The binder covers a strongly aromatic surface on the TipAS antibiotic-recognition domain-containing protein of Cellulomonas persica. A target helix presents tyrosine, tryptophan and histidine side chains, with loops on either side, and the 63-residue minibinder lays two helices across it.

Target sequence: MAWDAAGMSLLPQRSRDARNMLLDAALEFGANWRRDVAELAAERLPELDGQERTALVQEITDVRSGIESWVLRRWEEVGGSWSRADAESAETHVRTAYPWVDERNAEHAVSQATYYAWHG

Starting binder: SERIERILGEERMKLFKFSQEVEEALRAAGIPVTPEIRRALIQAEQEFLERLRELLEREEAAQ

Nothing here has been made or tested, so every structure and binding effect is a prediction. Each design adds substitutions to the template, the best binder so far, and is compared with it.

## Positions 5 and 42

What do Glu5Asp and Ile42Arg do to the starting binder? Predicted affinity is higher, and this design becomes the template. Asp5 rests against the target's Ala31 as glutamate did. Arg42 keeps isoleucine's packing on the target's Trp118 and His119 and adds a hydrogen bond to the Trp118 backbone. That bond plausibly explains the gain, though the substitutions are not tested separately.

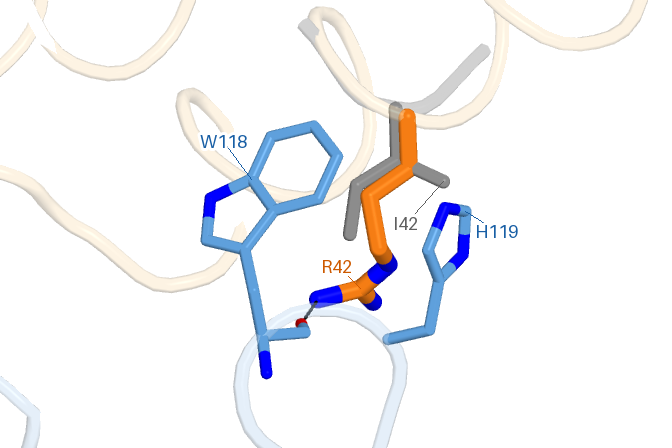
Ile42Arg beside the target's Trp118 and His119, with the old side chain gray, the new one orange and target residues blue. The close-ups each come from a single predicted structure, whose polar contacts are dashed; the discussion ignores those that don't recur across predictions.

## Positions 5 and 16

How does the template take Asp5Ser with Phe16Arg? Binding is predicted to be severely impaired, and no reliable complex emerges. In the template, Phe16 lies against the target's Thr114, Tyr115 and Trp118. A charged side chain probably suits that aromatic setting poorly, although shortening residue 5 may also contribute.

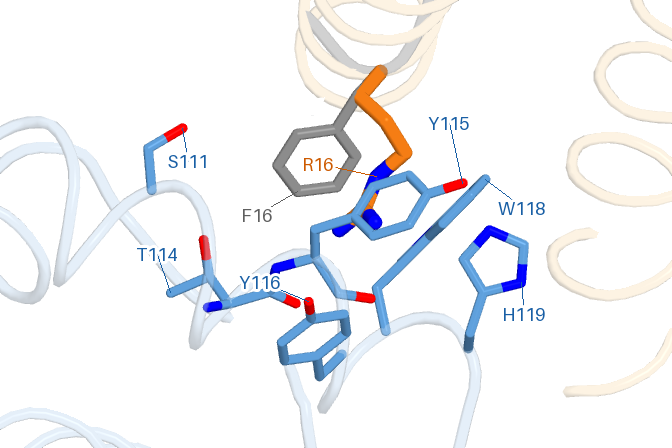
Phe16Arg, laid onto the template's pose, near the target's Thr114, Tyr115 and Trp118.

## Positions 11, 19, 20 and 42

What comes of combining Glu11Gln, Ser19His, Gln20Met and Arg42Lys? The design outperforms the template in silico and replaces it, carrying all four forward. Gln20 only grazed the target's Trp118, whereas Met20 nestles against Trp75, Trp82 and Trp118. Flexible, nonpolar methionine suits a tryptophan cluster, making it a likely contributor.

His19 and Lys42 preserve their predecessors' contacts, and residue 11 stays clear of the target. Elsewhere, the binder's Met13 reaches Ser111, its Glu24 reaches Ser83, and its Arg27 gains a hydrogen bond to the Trp82 backbone.

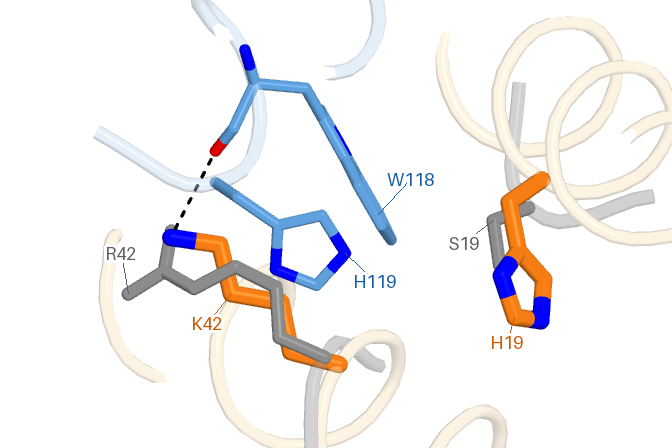
Arg42Lys and Ser19His with the target's Trp118 and His119.

## Positions 16 and 27

Where do Phe16Ala and Arg27Lys lead? They give a much poorer predicted binder, with no dependable pose. Alanine removes the ring that met the target's Tyr115 and Trp118. Lysine keeps the charge at position 27 but may not reproduce arginine's bond to the target's Trp82 backbone.

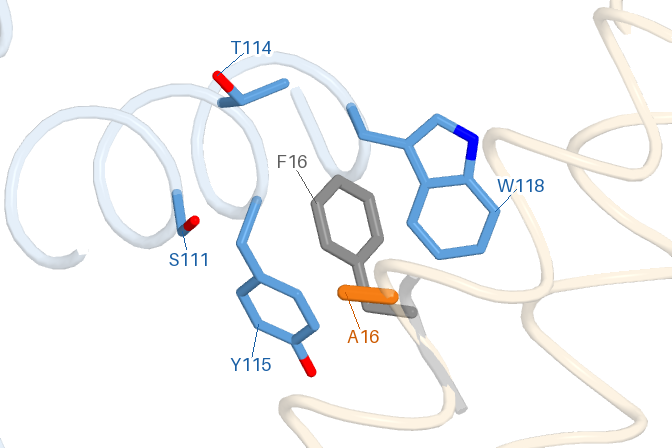
Phe16Ala, placed on the template's pose, with the target's Thr114, Tyr115 and Trp118.

## Positions 13 and 19

Do Met13Ala and His19Leu make a difference? Predicted affinity is essentially unchanged, so the template stays. Ala13 still touches the target's Phe29 but no longer Ser111, while Leu19 takes over histidine's packing on Trp118. The binder's Arg38 picks up Trp75, and its Glu2 leaves Ala31. Both substituted positions appear tolerant, unless their effects cancel.

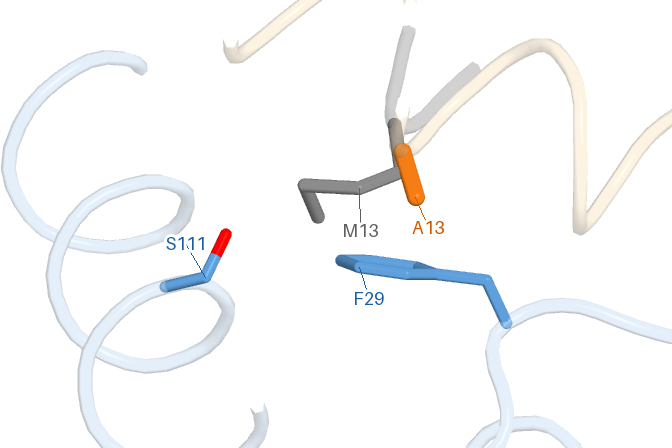
Met13Ala beside the target's Phe29 and Ser111.

## Positions 16 and 24

What happens with Phe16Tyr and Glu24His? The design underperforms badly in silico. Tyr16 retains phenylalanine's packing and adds hydrogen bonds to the target's Thr114, through both side chain and backbone. His24 trades contact with Ser83 for a bond to the Trp82 backbone.

Meanwhile, the binder's Arg27 loses its own bond to that backbone, and Glu45 stops packing on the target's Tyr115. The new bonds may come at the expense of a better existing fit.

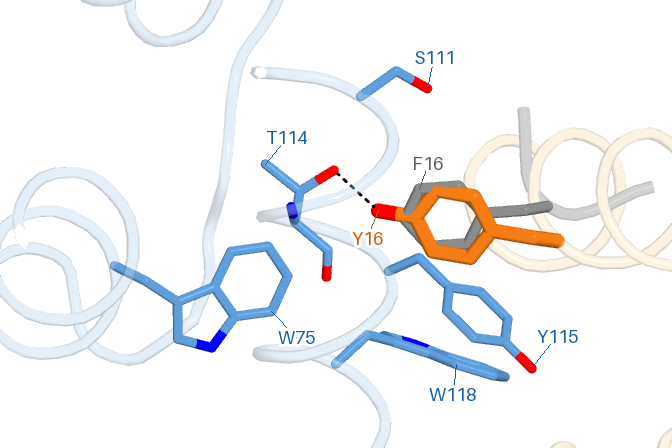
Phe16Tyr among the target's Thr114, Tyr115 and Trp118.

## Positions 27, 41, 42 and 45

How do Arg27His, Leu41Met, Lys42Arg and Glu45Gln fare together? Predicted affinity is far lower. Met41 and Arg42 keep the old contacts, but the shorter His27 loses steady hold of the target's Ser81 and Trp82. Gln45 still bonds to His119 yet gives up both bonding and packing with Tyr115. The binder's Glu2 and Glu24 also disengage. Since Arg42 served in an earlier template, positions 27 and 45 are likelier causes.

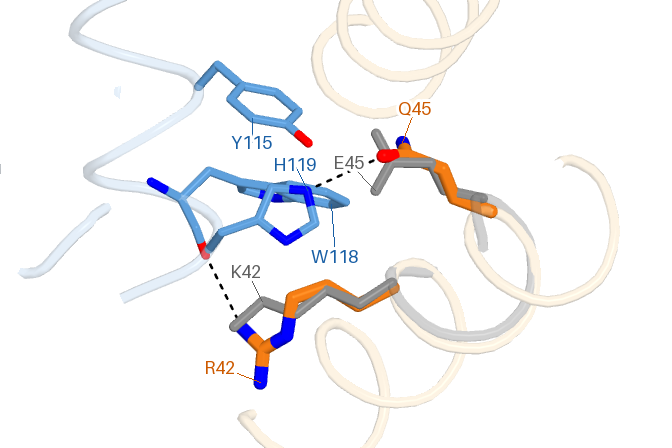
Lys42Arg and Glu45Gln with the target's Tyr115, Trp118 and His119.

## Positions 5, 9, 16 and 42

What is the effect of Asp5Tyr, Gly9Tyr, Phe16Thr and Lys42Trp? They are predicted to impair binding greatly, leaving the binder's placement uncertain. Threonine cannot match Phe16's broad face, and tryptophan is unlikely to mimic Lys42's bond to the target's Trp118 backbone. The tyrosines may also crowd the target loop from Phe29 to Ala31.

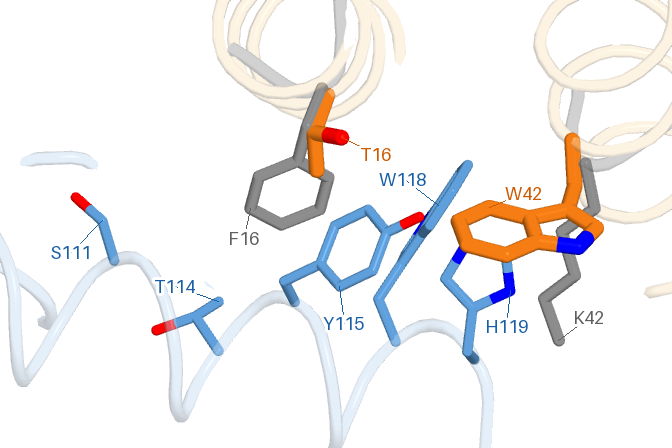
Lys42Trp and Phe16Thr, overlaid on the template's pose, near the target's Tyr115, Trp118 and His119.

## Positions 12, 20, 24 and 27

And the set Arg12Trp, Met20Leu, Glu24Tyr and Arg27Asn? It falls far below the template in silico and yields no trustworthy complex. Arg12 had packed against the target's Phe29, Trp33 and Tyr115 while hydrogen bonding to Tyr115, a combination rigid tryptophan may struggle to copy. The other three substitutions all alter residues facing the target's Ser81 to Ser83 loop, so the cause is unresolved.

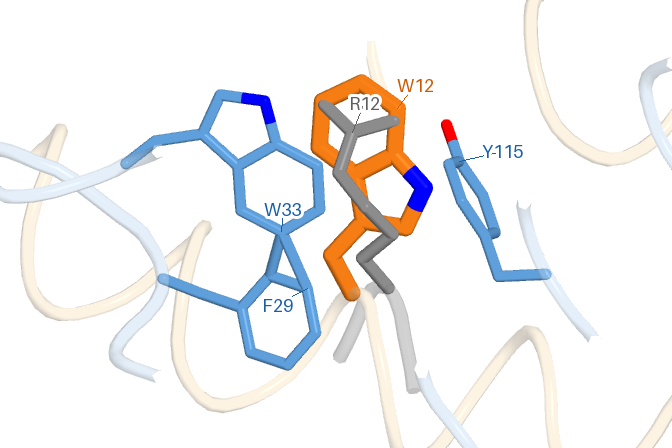
Arg12Trp beside the target's Phe29, Trp33 and Tyr115.

## Positions 9 and 12

What follows from Gly9Leu and Arg12Ser? Predicted affinity drops sharply, and the model finds no convincing pose. Serine is probably too short to span the target's aromatic rings as Arg12 did. Leucine also adds bulk where Gly9 just brushed the target's Phe29 and Gly30.

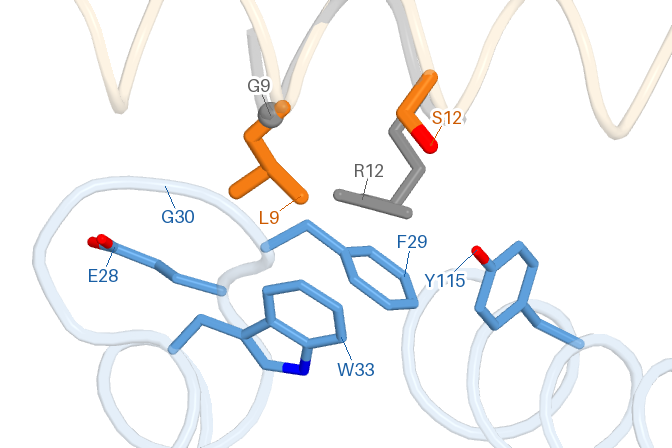
Arg12Ser and Gly9Leu, set on the template's pose, near the target's Phe29, Gly30, Trp33 and Tyr115.

## Positions 2, 12, 16 and 38

How does a design with Glu2Met, Arg12Leu, Phe16Trp and Arg38Leu compare? It is a far poorer predicted binder, without a settled pose. Leucine side chains cannot make the hydrogen bonds from Arg12 to the target's Tyr115 or from Arg38 to its Gly80 backbone, and tryptophan may overfill position 16. Added hydrophobicity apparently does not compensate.

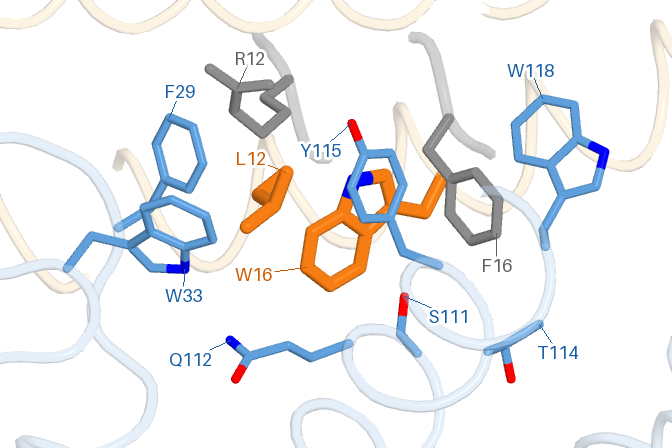
Phe16Trp and Arg12Leu with the target's Phe29, Trp33, Tyr115 and Trp118.

## Positions 41 and 45

What do Leu41Arg and Glu45Ile bring? They bring a steep fall in predicted affinity and no credible complex. Arginine puts a charge where leucine lay against the target's Trp118. Isoleucine removes the carboxylate that bonded to Tyr115 and His119. Either mismatch could be enough.

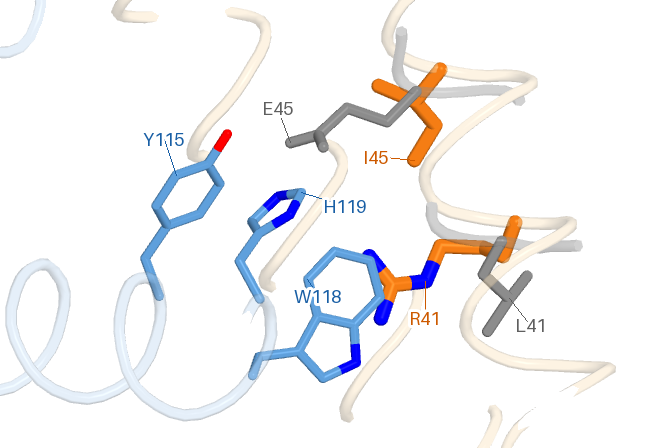
Leu41Arg and Glu45Ile, laid onto the template's pose, with the target's Tyr115, Trp118 and His119.

## Positions 2, 5, 16 and 23

What about Glu2Ile, Asp5Ile, Phe16Tyr and Glu23Tyr? The design underperforms by a wide margin in silico, and its pose is unreliable. Two acids beside the target's Ala31 become nonpolar, and the Glu23 carboxylate that bonded to Trp118 is gone. Tyr16 appears in a second weak design, again with other substitutions.

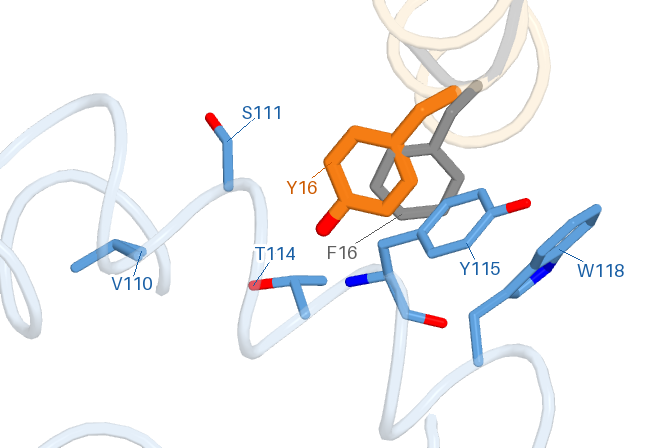
Phe16Tyr, placed on the template's pose, near the target's Thr114, Tyr115 and Trp118.

## Positions 9, 12, 16 and 23

How do Gly9Ser, Arg12Glu, Phe16Tyr and Glu23Lys play out? Predicted binding is heavily impaired, with no well-defined complex. Glu12 sets a negative charge by aromatic faces on the target that generally prefer cations. Lys23 cannot accept a hydrogen bond from the target's Trp118 as glutamate can. Both reversals are plausible causes, as is Tyr16.

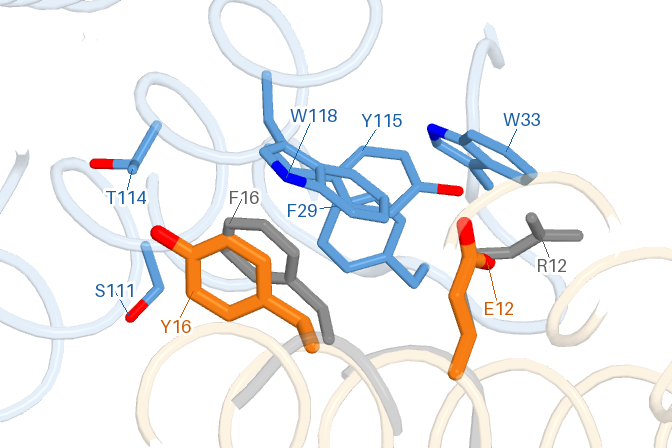
Phe16Tyr and Arg12Glu, overlaid on the template's pose, with the target's Phe29, Trp33, Thr114 and Tyr115.

## Positions 16, 20, 23 and 41

What results from Phe16Val, Met20His, Glu23Met and Leu41Asn? Predicted affinity is much lower, and the binder has no clear placement. All four original residues touched the target's Trp118. Shrinking one, making two more polar and removing the fourth's carboxylate probably dismantles the fit around that ring.

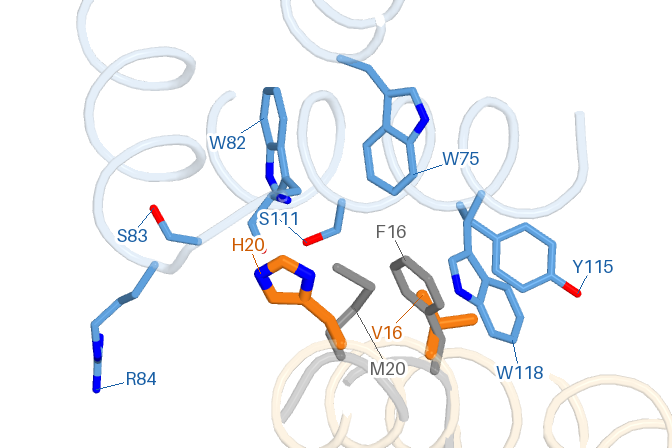
Phe16Val and Met20His, set on the template's pose, near the target's Trp75, Trp82, Tyr115 and Trp118.

## Positions 17 and 23

How does the binder respond to Lys17Asn and Glu23Tyr? It underperforms severely in silico, and no pose can be trusted. Lys17 only skimmed the target's Glu107 and Ser111, so losing Glu23's bond to Trp118 is the more obvious explanation. Lysine's charge could still matter at a distance.

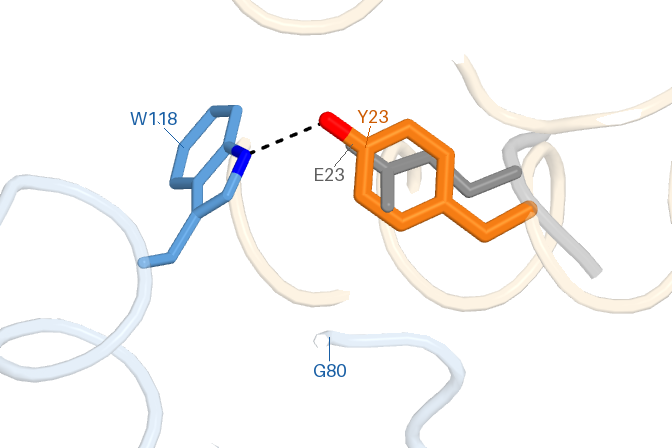
Glu23Tyr beside the target's Gly80 and Trp118.

## Positions 12 and 45

Where do Arg12Leu and Glu45Lys leave the design? It is a much poorer predicted binder, lacking a reliable pose. Both original residues hydrogen bonded to the target's Tyr115, one from each binder helix. Replacing them together probably loosens both helices, with Glu45's bond to His119 also at stake.

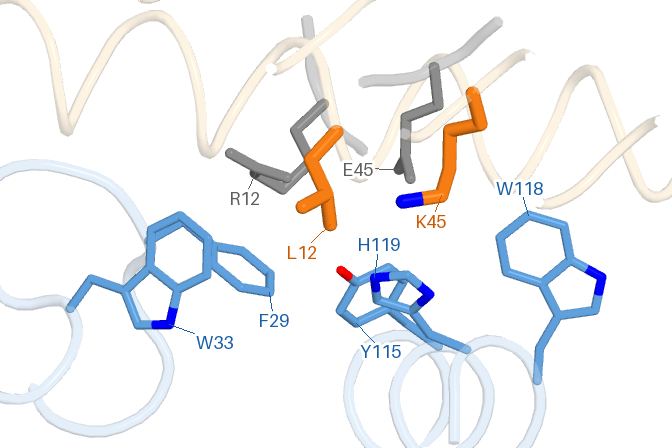
Arg12Leu and Glu45Lys with the target's Phe29, Trp33, Tyr115 and His119.

## Positions 16 and 17

What changes with Phe16Met and Lys17Glu? Predicted affinity falls a long way, and the complex becomes uncertain. Methionine is nonpolar but lacks the flat ring that met the target's Tyr115 and Trp118. Glu17 also brings a negative charge near the target's Glu107, where repulsion is possible.

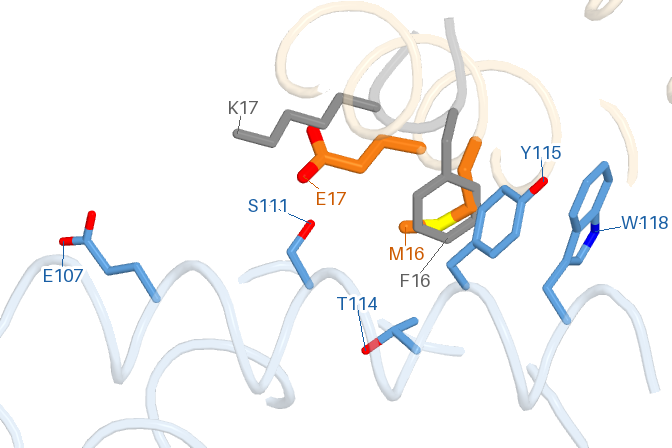
Phe16Met and Lys17Glu near the target's Glu107, Ser111, Tyr115 and Trp118.

## Positions 24, 27, 42 and 45

What do Glu24Asp, Arg27Thr, Lys42Val and Glu45Pro produce? The set is predicted to impair binding drastically, with no dependable pose. Shorter side chains at 24, 27 and 42 may fall short of the target's Ser83, Trp82 and Trp118 backbone, respectively. Proline removes Glu45's bonding group and may kink the binder's second helix.

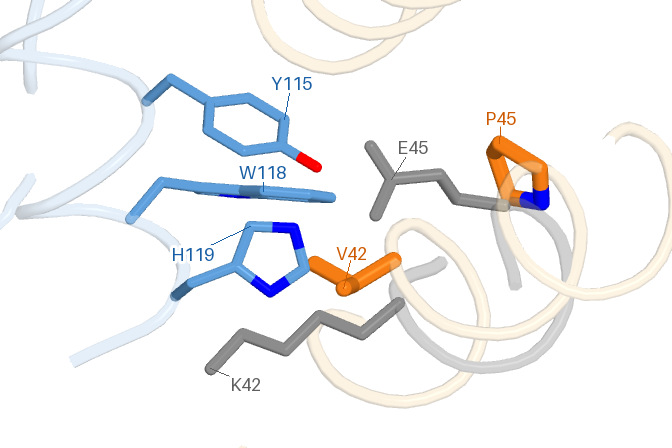
Lys42Val and Glu45Pro, laid onto the template's pose, with the target's Tyr115, Trp118 and His119.

The best design overall is the third, which carries Glu5Asp, Glu11Gln, Ser19His, Gln20Met and Ile42Lys relative to the start. It is a far better predicted binder than the starting sequence, and its interface is modelled with confidence.

Final binder: SERIDRILGEQRMKLFKFHMEVEEALRAAGIPVTPEIRRALKQAEQEFLERLRELLEREEAAQ

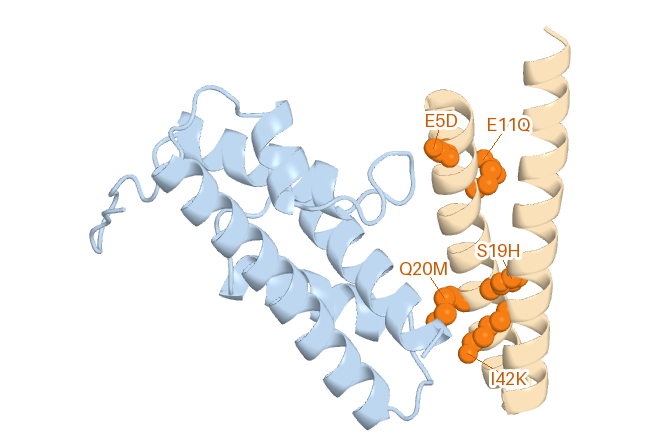
The whole final complex, with the target pale blue, the binder pale orange and side chains that differ from the start as orange spheres.

The predictions favor a binder built around the target's Tyr115 and Trp118, though substitutions always came in groups and individual roles remain inferences. They favor phenylalanine at binder position 16, since every design replacing it fares far worse. Nonpolar Leu41 and Met20 add to the packing on Trp118, with Met20 also reaching Trp75 and Trp82.

Around that core, the favored side chains both pack and hydrogen bond: Arg12 and Glu45 at the target's Tyr115, Arg27 and Arg38 at the loop backbone of Trp82 and Gly80, and lysine or arginine at 42 at the Trp118 backbone. Glu23 supplies an acceptor for Trp118, while positions 13 and 19 appear more forgiving. The predictions argue against bulk at position 9, an acid at 17, polar replacements at 41, and shortening, reversing the charge of or removing the bonding groups from the residues that ring the aromatic core.